# Varying a nanobody against UPF0102 protein BDZ31_004230

A surface that mixes hydrophobic side chains, exposed backbone and charged groups poses a chemical problem: a binder must cover the nonpolar parts while replacing the water it strips from the polar ones. This site on UPF0102 protein BDZ31_004230 presented that mixture across strands, helices and loops. Every structure and binding effect described here was predicted by computation, not measured.

Target sequence: MSDDPRHQLGRLGEQLAAAHLERRGLALLARNYRTRWGELDIVAGDERRLVFCEVKTRRVGSSQPLEGLRESQQRRIRKMALAWLADQPNRGFAPELRFDAIGVTFDPTGRLVELEHLEGAF

Starting nanobody, numbered sequentially rather than by an antibody scheme: QWQLVESGGGLVQAGGSLRLSCTASGFTISNYAMGWYRQTAGNEREWVAFISVTGITKYADSVKGRFTISRDNAKNTVYLQMNSLKPEDTAVYYCATAGGFGGGGGSWGQGTPVTVSS

Folding the sequences together gives this model.
């Protein structure tokens, strides 16, 4: 594994976001699902819901707050969600789709400071 | 090329057991939920079992208590342990990822046939 420190922090943020979603009763279906338009960070679900979750990792004191996704990013994520659905075998149930965002903030020592989960963020 | 190869099927008497294997090549299964499906001629594929990225499992009602799905990420392999087999379990069995090969973006593999005789 050849990773720079930024990729390692991003992976930790995604791991924490995934664990958070599992504690809320969602089974992880995929991480880093690749499409021709990019990657879906986390796909999770239960018998009624299919949740596509974008993960934002940052450090305390960053001047970049967790903001809503731009319309172009929202459209791209929706295209990727459709690609996910097209790739799935029949599941035996019809899910409700939800698009979430999770912000994960670390201090300089790598300790989790905050996890913010915006359900239905777009 | 990304591939899933099913094996372990065969002819077995009712009440018997088989263990199916599904080995991935060209990618690692660790990032994907995996599932087993089965199909008889002229019918749609039927979902059988599911295992999440972290090992949470679900089963079709027709196989609960008899079948067990598991994964071994180090071997890049998913298993289906089938116990107390019945003639109605006769089918071709397929595995698929939740993010890749099973439905919309690619073709199904050949599968592994299971025949359960009375």
């Amino acid at each position: 594994m050849s990773d720079d420190p930024r990729h390692q922090l991003g992976r930790l943020g995604e791991q924490l976001a995934a664990a958070h979603l599992e504690r809320r009763g969602l089974a992880l279906l995929a991480r880093n699902y690749r499409t021709r338009w990019g990657e879906l960070d986390i796909v999770a679900g239960d018998e009624r819901r299919l949740v596509f979750c974008e993960v934002k990792t940052r450090r305390v004191g960053s001047s970049q707050p967790l903001e809503g996704l731009r319309e172009s990013q929202q459209r791209r994520i929706r295209k990727m969600a459709l690609a996910w659905l097209a790739d799935q075998p029949n599941r035996g149930f019809a899910p409700e789709l939800r698009f979430d965002a999770i912000g994960v903030t670390f201090d300089p020592t790598g300790r989790l400071v905050e996890l913010e989960h915006l359900e239905g963020a777009f | 090329q990304w591939q899933l190869v099913e094996s372990g099927g065969g002819l077995v008497q009712a009440g018997g057991s088989l263990r199916l294997s599904c080995t991935a090549s060209g990618f690692t299964i660790s990032n994907y939920a995996m599932g087993w499906y089965r199909q008889t001629a002229g019918n749609e594929r039927e979902w059988v079992a599911f295992i999440s990225v972290t090992g949470i499992t679900k089963y079709a009602d027709s196989v609960k208590g008899r079948f067990t799905i598991s994964r071994d990420n180090a071997k890049n392999t998913v298993y289906l342990q089938m116990n107390s087999l019945k003639p109605e379990d006769t089918a071709v069995y397929y595995c698929a990822t939740a993010g890749g090969f099973g439905g919309g973006g690619g073709s199904w593999g050949q599968g592994t046939p299971v025949t359960v005789s009375s």

In the starting model, binder N31, A33, V53 and G104 formed backbone-to-backbone hydrogen bonds with target R31, L29, L28 and D87, respectively. Binder Y32 lay against target Y33, and binder F50 against target A27 and L29. Binder T54 hydrogen-bonded to target E22, while binder K58 formed a salt bridge with target E47. Each variant was made from, and compared with, the best design so far, called the reference.

Variant 1 combined G55->S in CDR2 with G100->F and G103->R in CDR3. The first two glycines had no steady contacts, and G103 grazed target D87, Q88 and P89. The variant ranked better and became the reference. In a shifted pose, F100 packed against target D46, E47 and F93, R103 brushed target N90 and F93, and S55 stayed free. The added aromatic surface plausibly helped, although no substitution was tested alone.

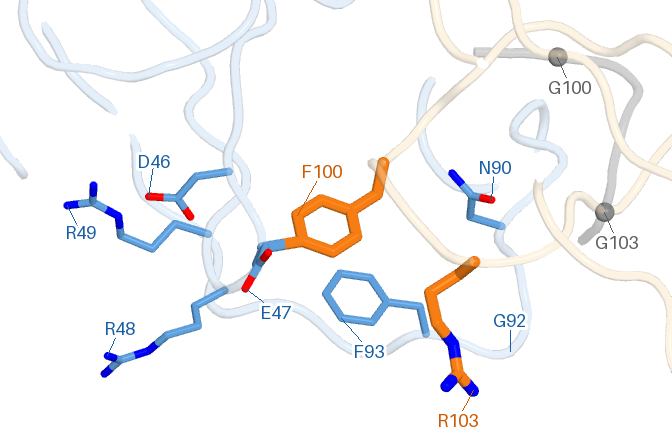
G100->F and G103->R near target D46, E47, N90 and F93, with the old binder laid onto the new pose (old side chains gray, new orange, target blue). In every panel, a dashed line is a polar contact in that particular model; the description keeps to bonds found in a majority of the models.

Variant 2 carried I56->T in CDR2 and F101->N and G102->F in CDR3. I56 had grazed target E22, F101 had rested on target E47, and G102 had no steady partner. The calculation favored the set, making it the reference. T56 hydrogen-bonded to target E22, N101 only skimmed E47, and F102 found no partner. Binder F100 gained packing against target R49, while binder T54 lost its packing against E22. Offering a hydroxyl to a carboxylate may have contributed to the gain.

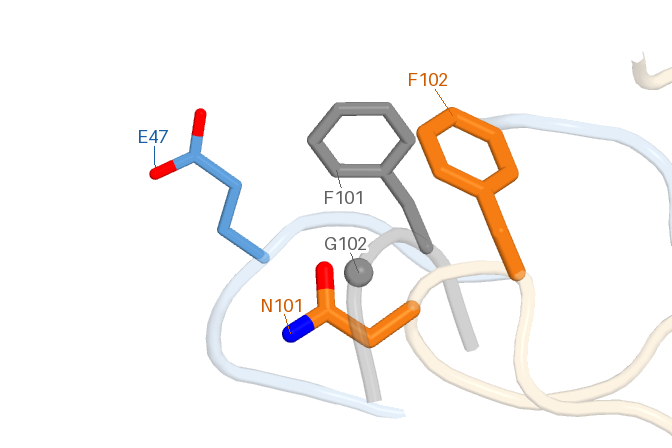
F101->N and G102->F beside target E47.

Variant 3 introduced N31->V and A33->M in CDR1, where the old residues had packed against target R31 and L29, respectively, and bonded to their backbone. It ranked far worse. No reliable pose emerged. Backbone pairing requires close approach, which a branched or longer side chain may have obstructed.

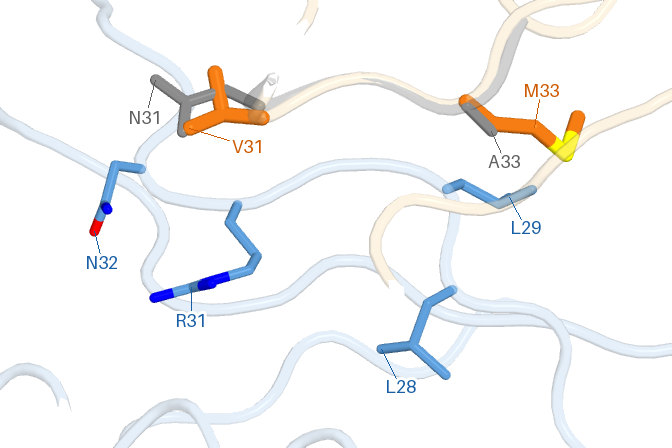
A33->M and N31->V, laid onto the reference pose, with target L28, L29, R31 and N32.

Variant 4 joined A33->L with V53->Y and T56->Y in CDR2. A33 and V53 had paired with the target strand at L29 and L28, and T56 had bonded to target E22. The combination was predicted to be severely damaging, and its placement was uncertain. Larger side chains could have crowded the strand or disrupted the bond to E22.

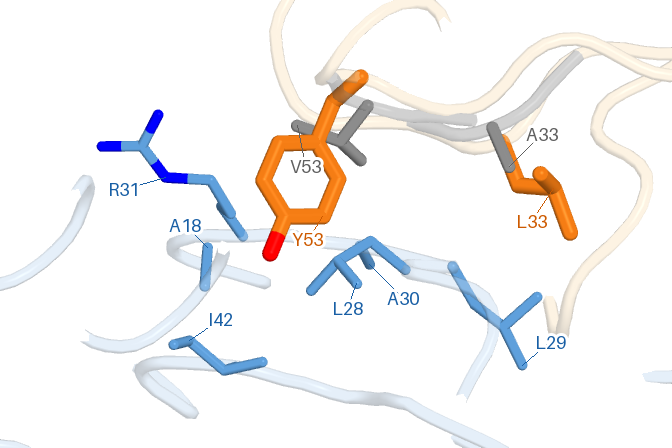
A33->L and V53->Y, laid onto the reference pose, with target L28, L29, A30 and R31.

Variant 5 made G99->I and G105->V in CDR3. G99 had lightly touched target L29, W84 and Q88, and G105 target D87 and P89. The calculation strongly disfavored the pair and gave no dependable complex. Glycine permits backbone angles that branched residues resist, so the loop may have lost its shape.

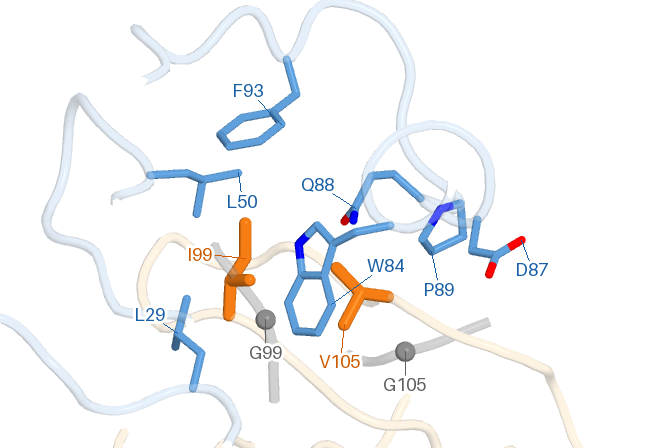
G99->I and G105->V near target L29, W84, D87, Q88 and P89.

Variant 6 comprised A33->G, F100->G and R103->A. A33 had sat on target L29, R103 on target F93, and F100 among target E47, R48, R49, L50, F93 and P95. It ranked much worse, with no trustworthy pose. Removing the well-packed phenyl ring was a likely cost, but all three substitutions took away contacting side-chain atoms.

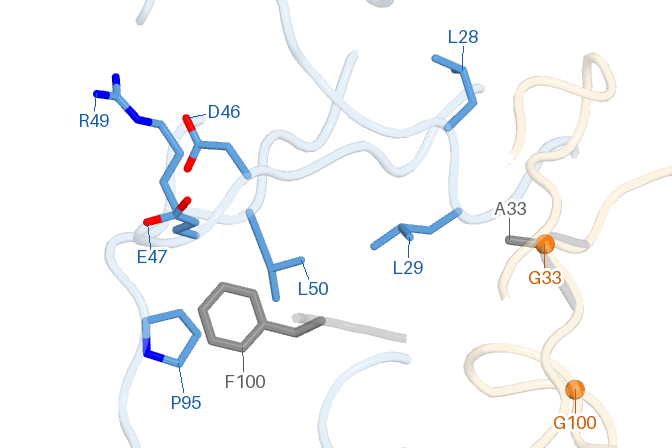
F100->G and A33->G, laid onto the reference pose, with target L29, E47, R49, L50 and P95.

Variant 7 brought together N31->H, G99->V and R103->W. N31 had paired with target R31, G99 had skimmed target L29, W84 and Q88, and R103 had leaned on target F93. These changes were heavily disfavored by the calculation. The binder could not be placed with confidence, so contacts offered no explanation.

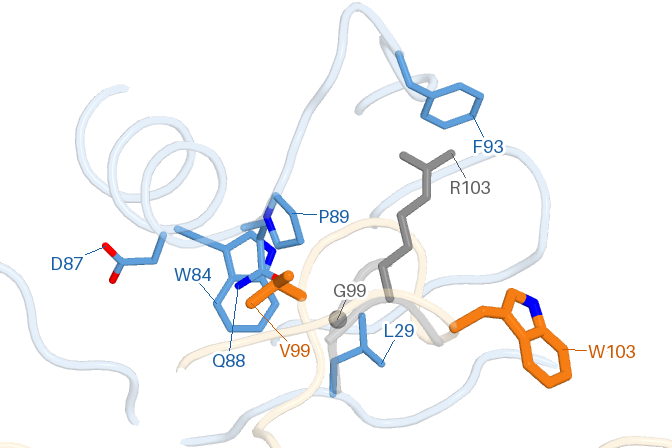
R103->W and G99->V, laid onto the reference pose, with target L29, W84, Q88 and F93.

Variant 8 contained F50->W, T56->Y and G105->N. F50 in CDR2 had covered target A27 and L29, T56 had bonded to target E22, and G105 had brushed target D87 and P89. The predicted damage was large, and the pose was unresolved. The two enlarged CDR2 side chains may have exceeded the available room.

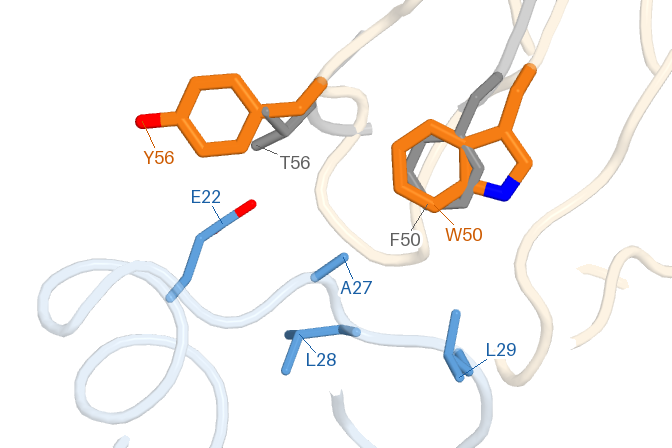
F50->W and T56->Y near target E22, A27, L28 and L29.

Variant 9 paired Y32->W in CDR1 with F50->P. Y32 had lain against target A30 and Y33, and F50 against target A27 and L29. The variant ranked far below the reference. W32 kept both partners and added target W84, whereas P50 made no lasting contact. Lost aromatic packing, or proline's strain on the backbone, probably outweighed anything the tryptophan offered.

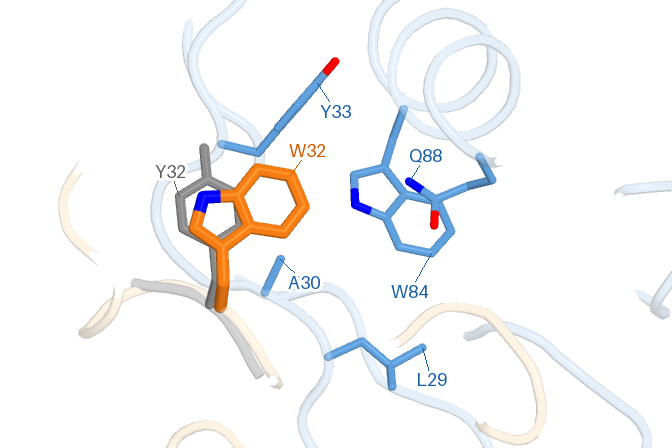
Y32->W near target A30, Y33 and W84.

Variant 10 carried Y32->F, T54->V and R103->P. Y32 had contacted target A30 and Y33, T54 had hydrogen-bonded to target E22, and R103 had rested on target F93. The calculation sharply disfavored it and produced no convincing pose. Valine resembles threonine in shape but lacks its hydroxyl, suggesting one cause; the missing tyrosine hydroxyl and the new proline were others.

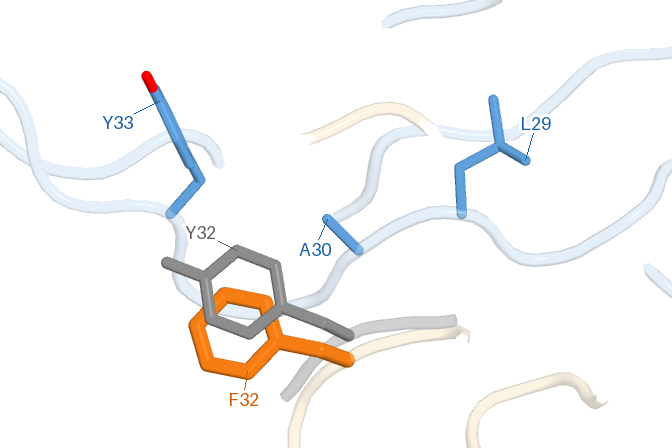
Y32->F near target L29, A30 and Y33.

Variant 11 made S52->R in CDR2 and N101->H. S52 had bonded to target E22 and packed against target L28, while N101 had just reached target E47. It ranked much worse, and its binding geometry was uncertain. Although arginine can pair with glutamate, it may have been too long for a space that suited serine.

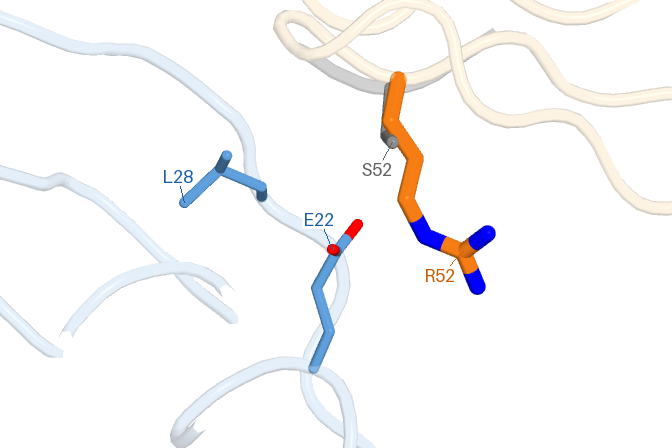
S52->R beside target E22 and L28.

Variant 12 combined N101->G and R103->L. N101 had grazed target E47, and R103 had packed against target F93. The pair was predicted to be highly damaging. G101 had no steady contact, and L103 lay against target R91 instead of F93. A looser loop or the exchange of packing partners might have been responsible, but these modest contact changes did not explain so large a drop.

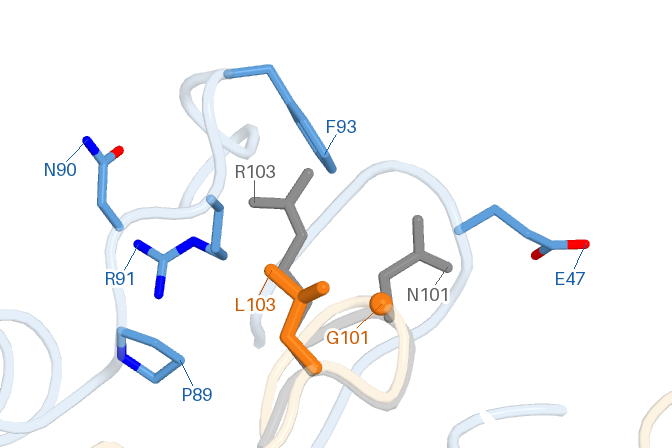
R103->L and N101->G near target E47, R91 and F93.

Variant 13 introduced N31->A and T54->R, replacing residues that had hydrogen-bonded to target R31 and E22, respectively. It was strongly disfavored by the calculation, and no pose was credible. As at position 52, a complementary charge may have been a poor exchange for a short hydroxyl side chain, though trimming N31 could also have mattered.

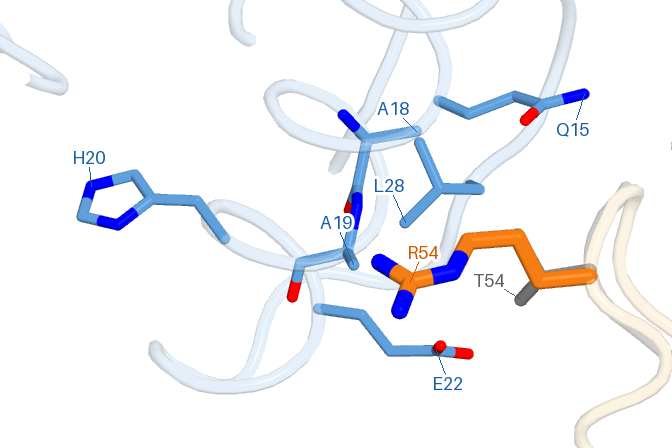
T54->R, laid onto the reference pose, with target A18, A19, E22 and L28.

Variant 14 comprised N31->F, S52->L and G99->Y. N31 had engaged target R31, S52 target E22 and L28, and G99, faintly, target L29, W84 and Q88. The variant ranked far worse and could not be reliably positioned. Leucine cannot offer E22 a side-chain hydrogen bond, and any of the three substitutions might have fitted poorly.

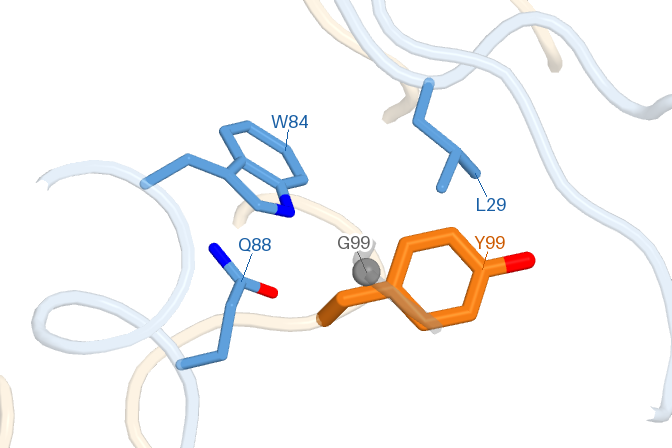
G99->Y, laid onto the reference pose, with target L29, W84 and Q88.

Variant 15 contained Y32->Q, A98->W and F100->V. Y32 had packed against target A30 and Y33, A98 in CDR3 had skimmed target L29, and F100 had contacted target E47 through L50, F93 and P95. Severe damage was predicted, with no well-defined complex. Losing two aromatic contacts and adding bulk near L29 were both plausible causes.

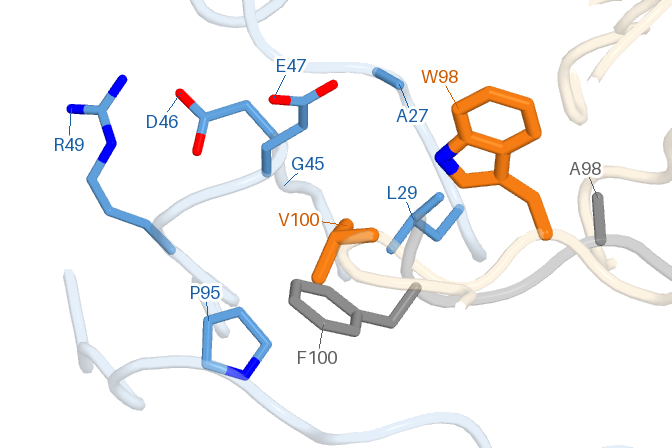
F100->V and A98->W near target L29, E47, R49 and P95.

Variant 16 made N31->T, G99->A and F100->Y. N31 had paired with target R31, G99 had brushed target L29, W84 and Q88, and F100 had occupied the patch around target R49 and F93. It ranked much worse. With the pose uncertain, the cause remained open, although tyrosine's hydroxyl may have been hard to accommodate in that patch.

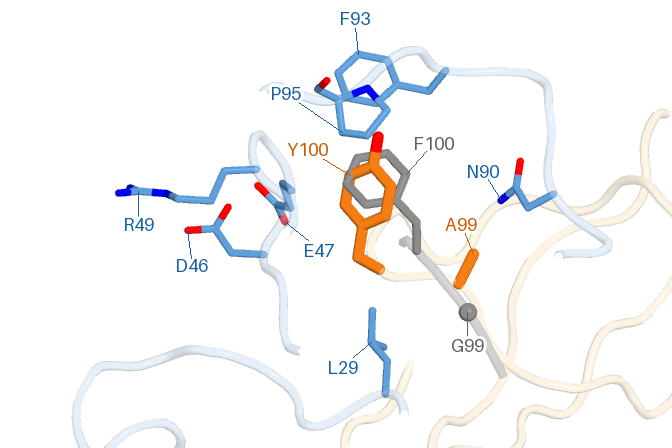
F100->Y and G99->A near target L29, E47, R49, F93 and P95.

Variant 17 paired G99->R with G104->P. G99 had lightly touched target L29, W84 and Q88, and G104 target P89. The pair was predicted to be advantageous, and the variant became the reference. R99 packed against target W84, D87 and Q88 and formed a salt bridge with D87, while P104 only grazed Q88. Arginine's flexible stem and charged tip probably suited this aromatic and acidic helix end. Proline may also have steadied the loop, and the two effects were not separated.

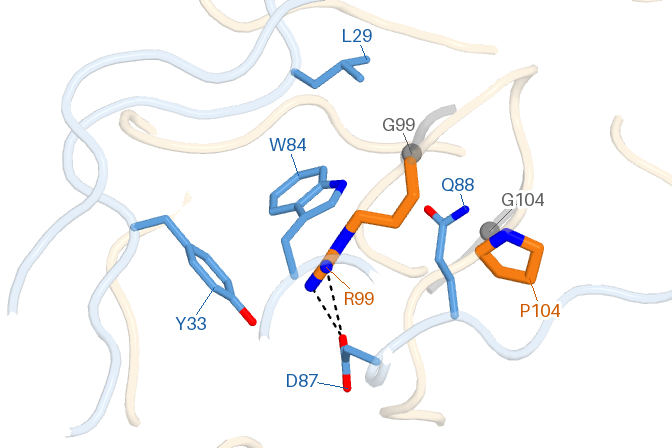
G99->R and G104->P near target W84, D87 and Q88.

Variant 18 carried A98->G and R99->H. A98 had skimmed target L29, and R99 had engaged target W84, D87 and Q88. The calculation strongly disfavored it. The pose shifted, G98 still grazed L29, and H99 packed against L29 instead of the helix end. Binder F100 lost its packing with target R48 and R49, as did binder V53 with L29, although binder F102 gained target L50 and P95. Histidine, shorter and mostly neutral, presumably could not replace the salt bridge.

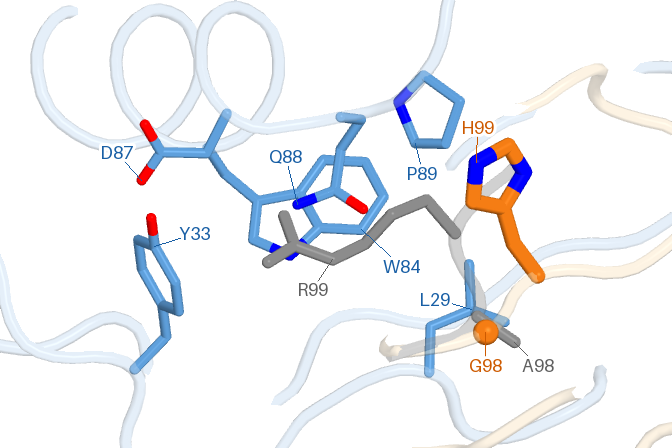
R99->H and A98->G near target L29, W84, D87 and Q88.

Variant 17 was the best design overall, ranking far better than the start, with a confidently predicted interface. It carried G55->S, I56->T, G99->R, G100->F, F101->N, G102->F, G103->R and G104->P.

Final sequence: QWQLVESGGGLVQAGGSLRLSCTASGFTISNYAMGWYRQTAGNEREWVAFISVTSTTKYADSVKGRFTISRDNAKNTVYLQMNSLKPEDTAVYYCATARFNFRPGGSWGQGTPVTVSS

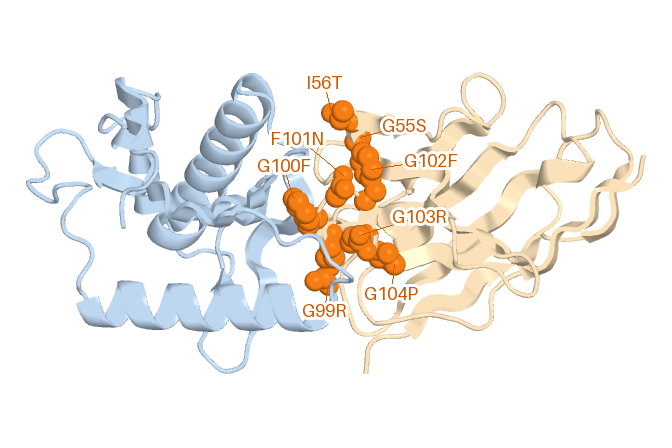
The final complex, with the target pale blue, the binder pale orange and side chains that differ from the start as orange spheres.

The predictions favored a binder that kept backbone pairing with the target strand at L28, L29 and R31, through compact V53, A33 and N31, supported by aromatic Y32 and F50. Near target E22 they favored short hydroxyl side chains: binder T54 and T56 hydrogen-bonded to it in the final model, while S52 packed against target L28. In CDR3, they favored phenylalanine at 100 for the patch around target R49 and F93, and arginine at 99 for target W84 and D87, with binder G106 bonding to the D87 backbone. The case for binder R103 was less clear, since it ended close to the like charge of target R91.

The predictions argued against combinations that enlarged the strand-pairing residues, replaced the hydroxyl residues near target E22, or gave up binder F50, R99 or F100. Because substitutions always came in groups, these preferences remain inferences for any single position.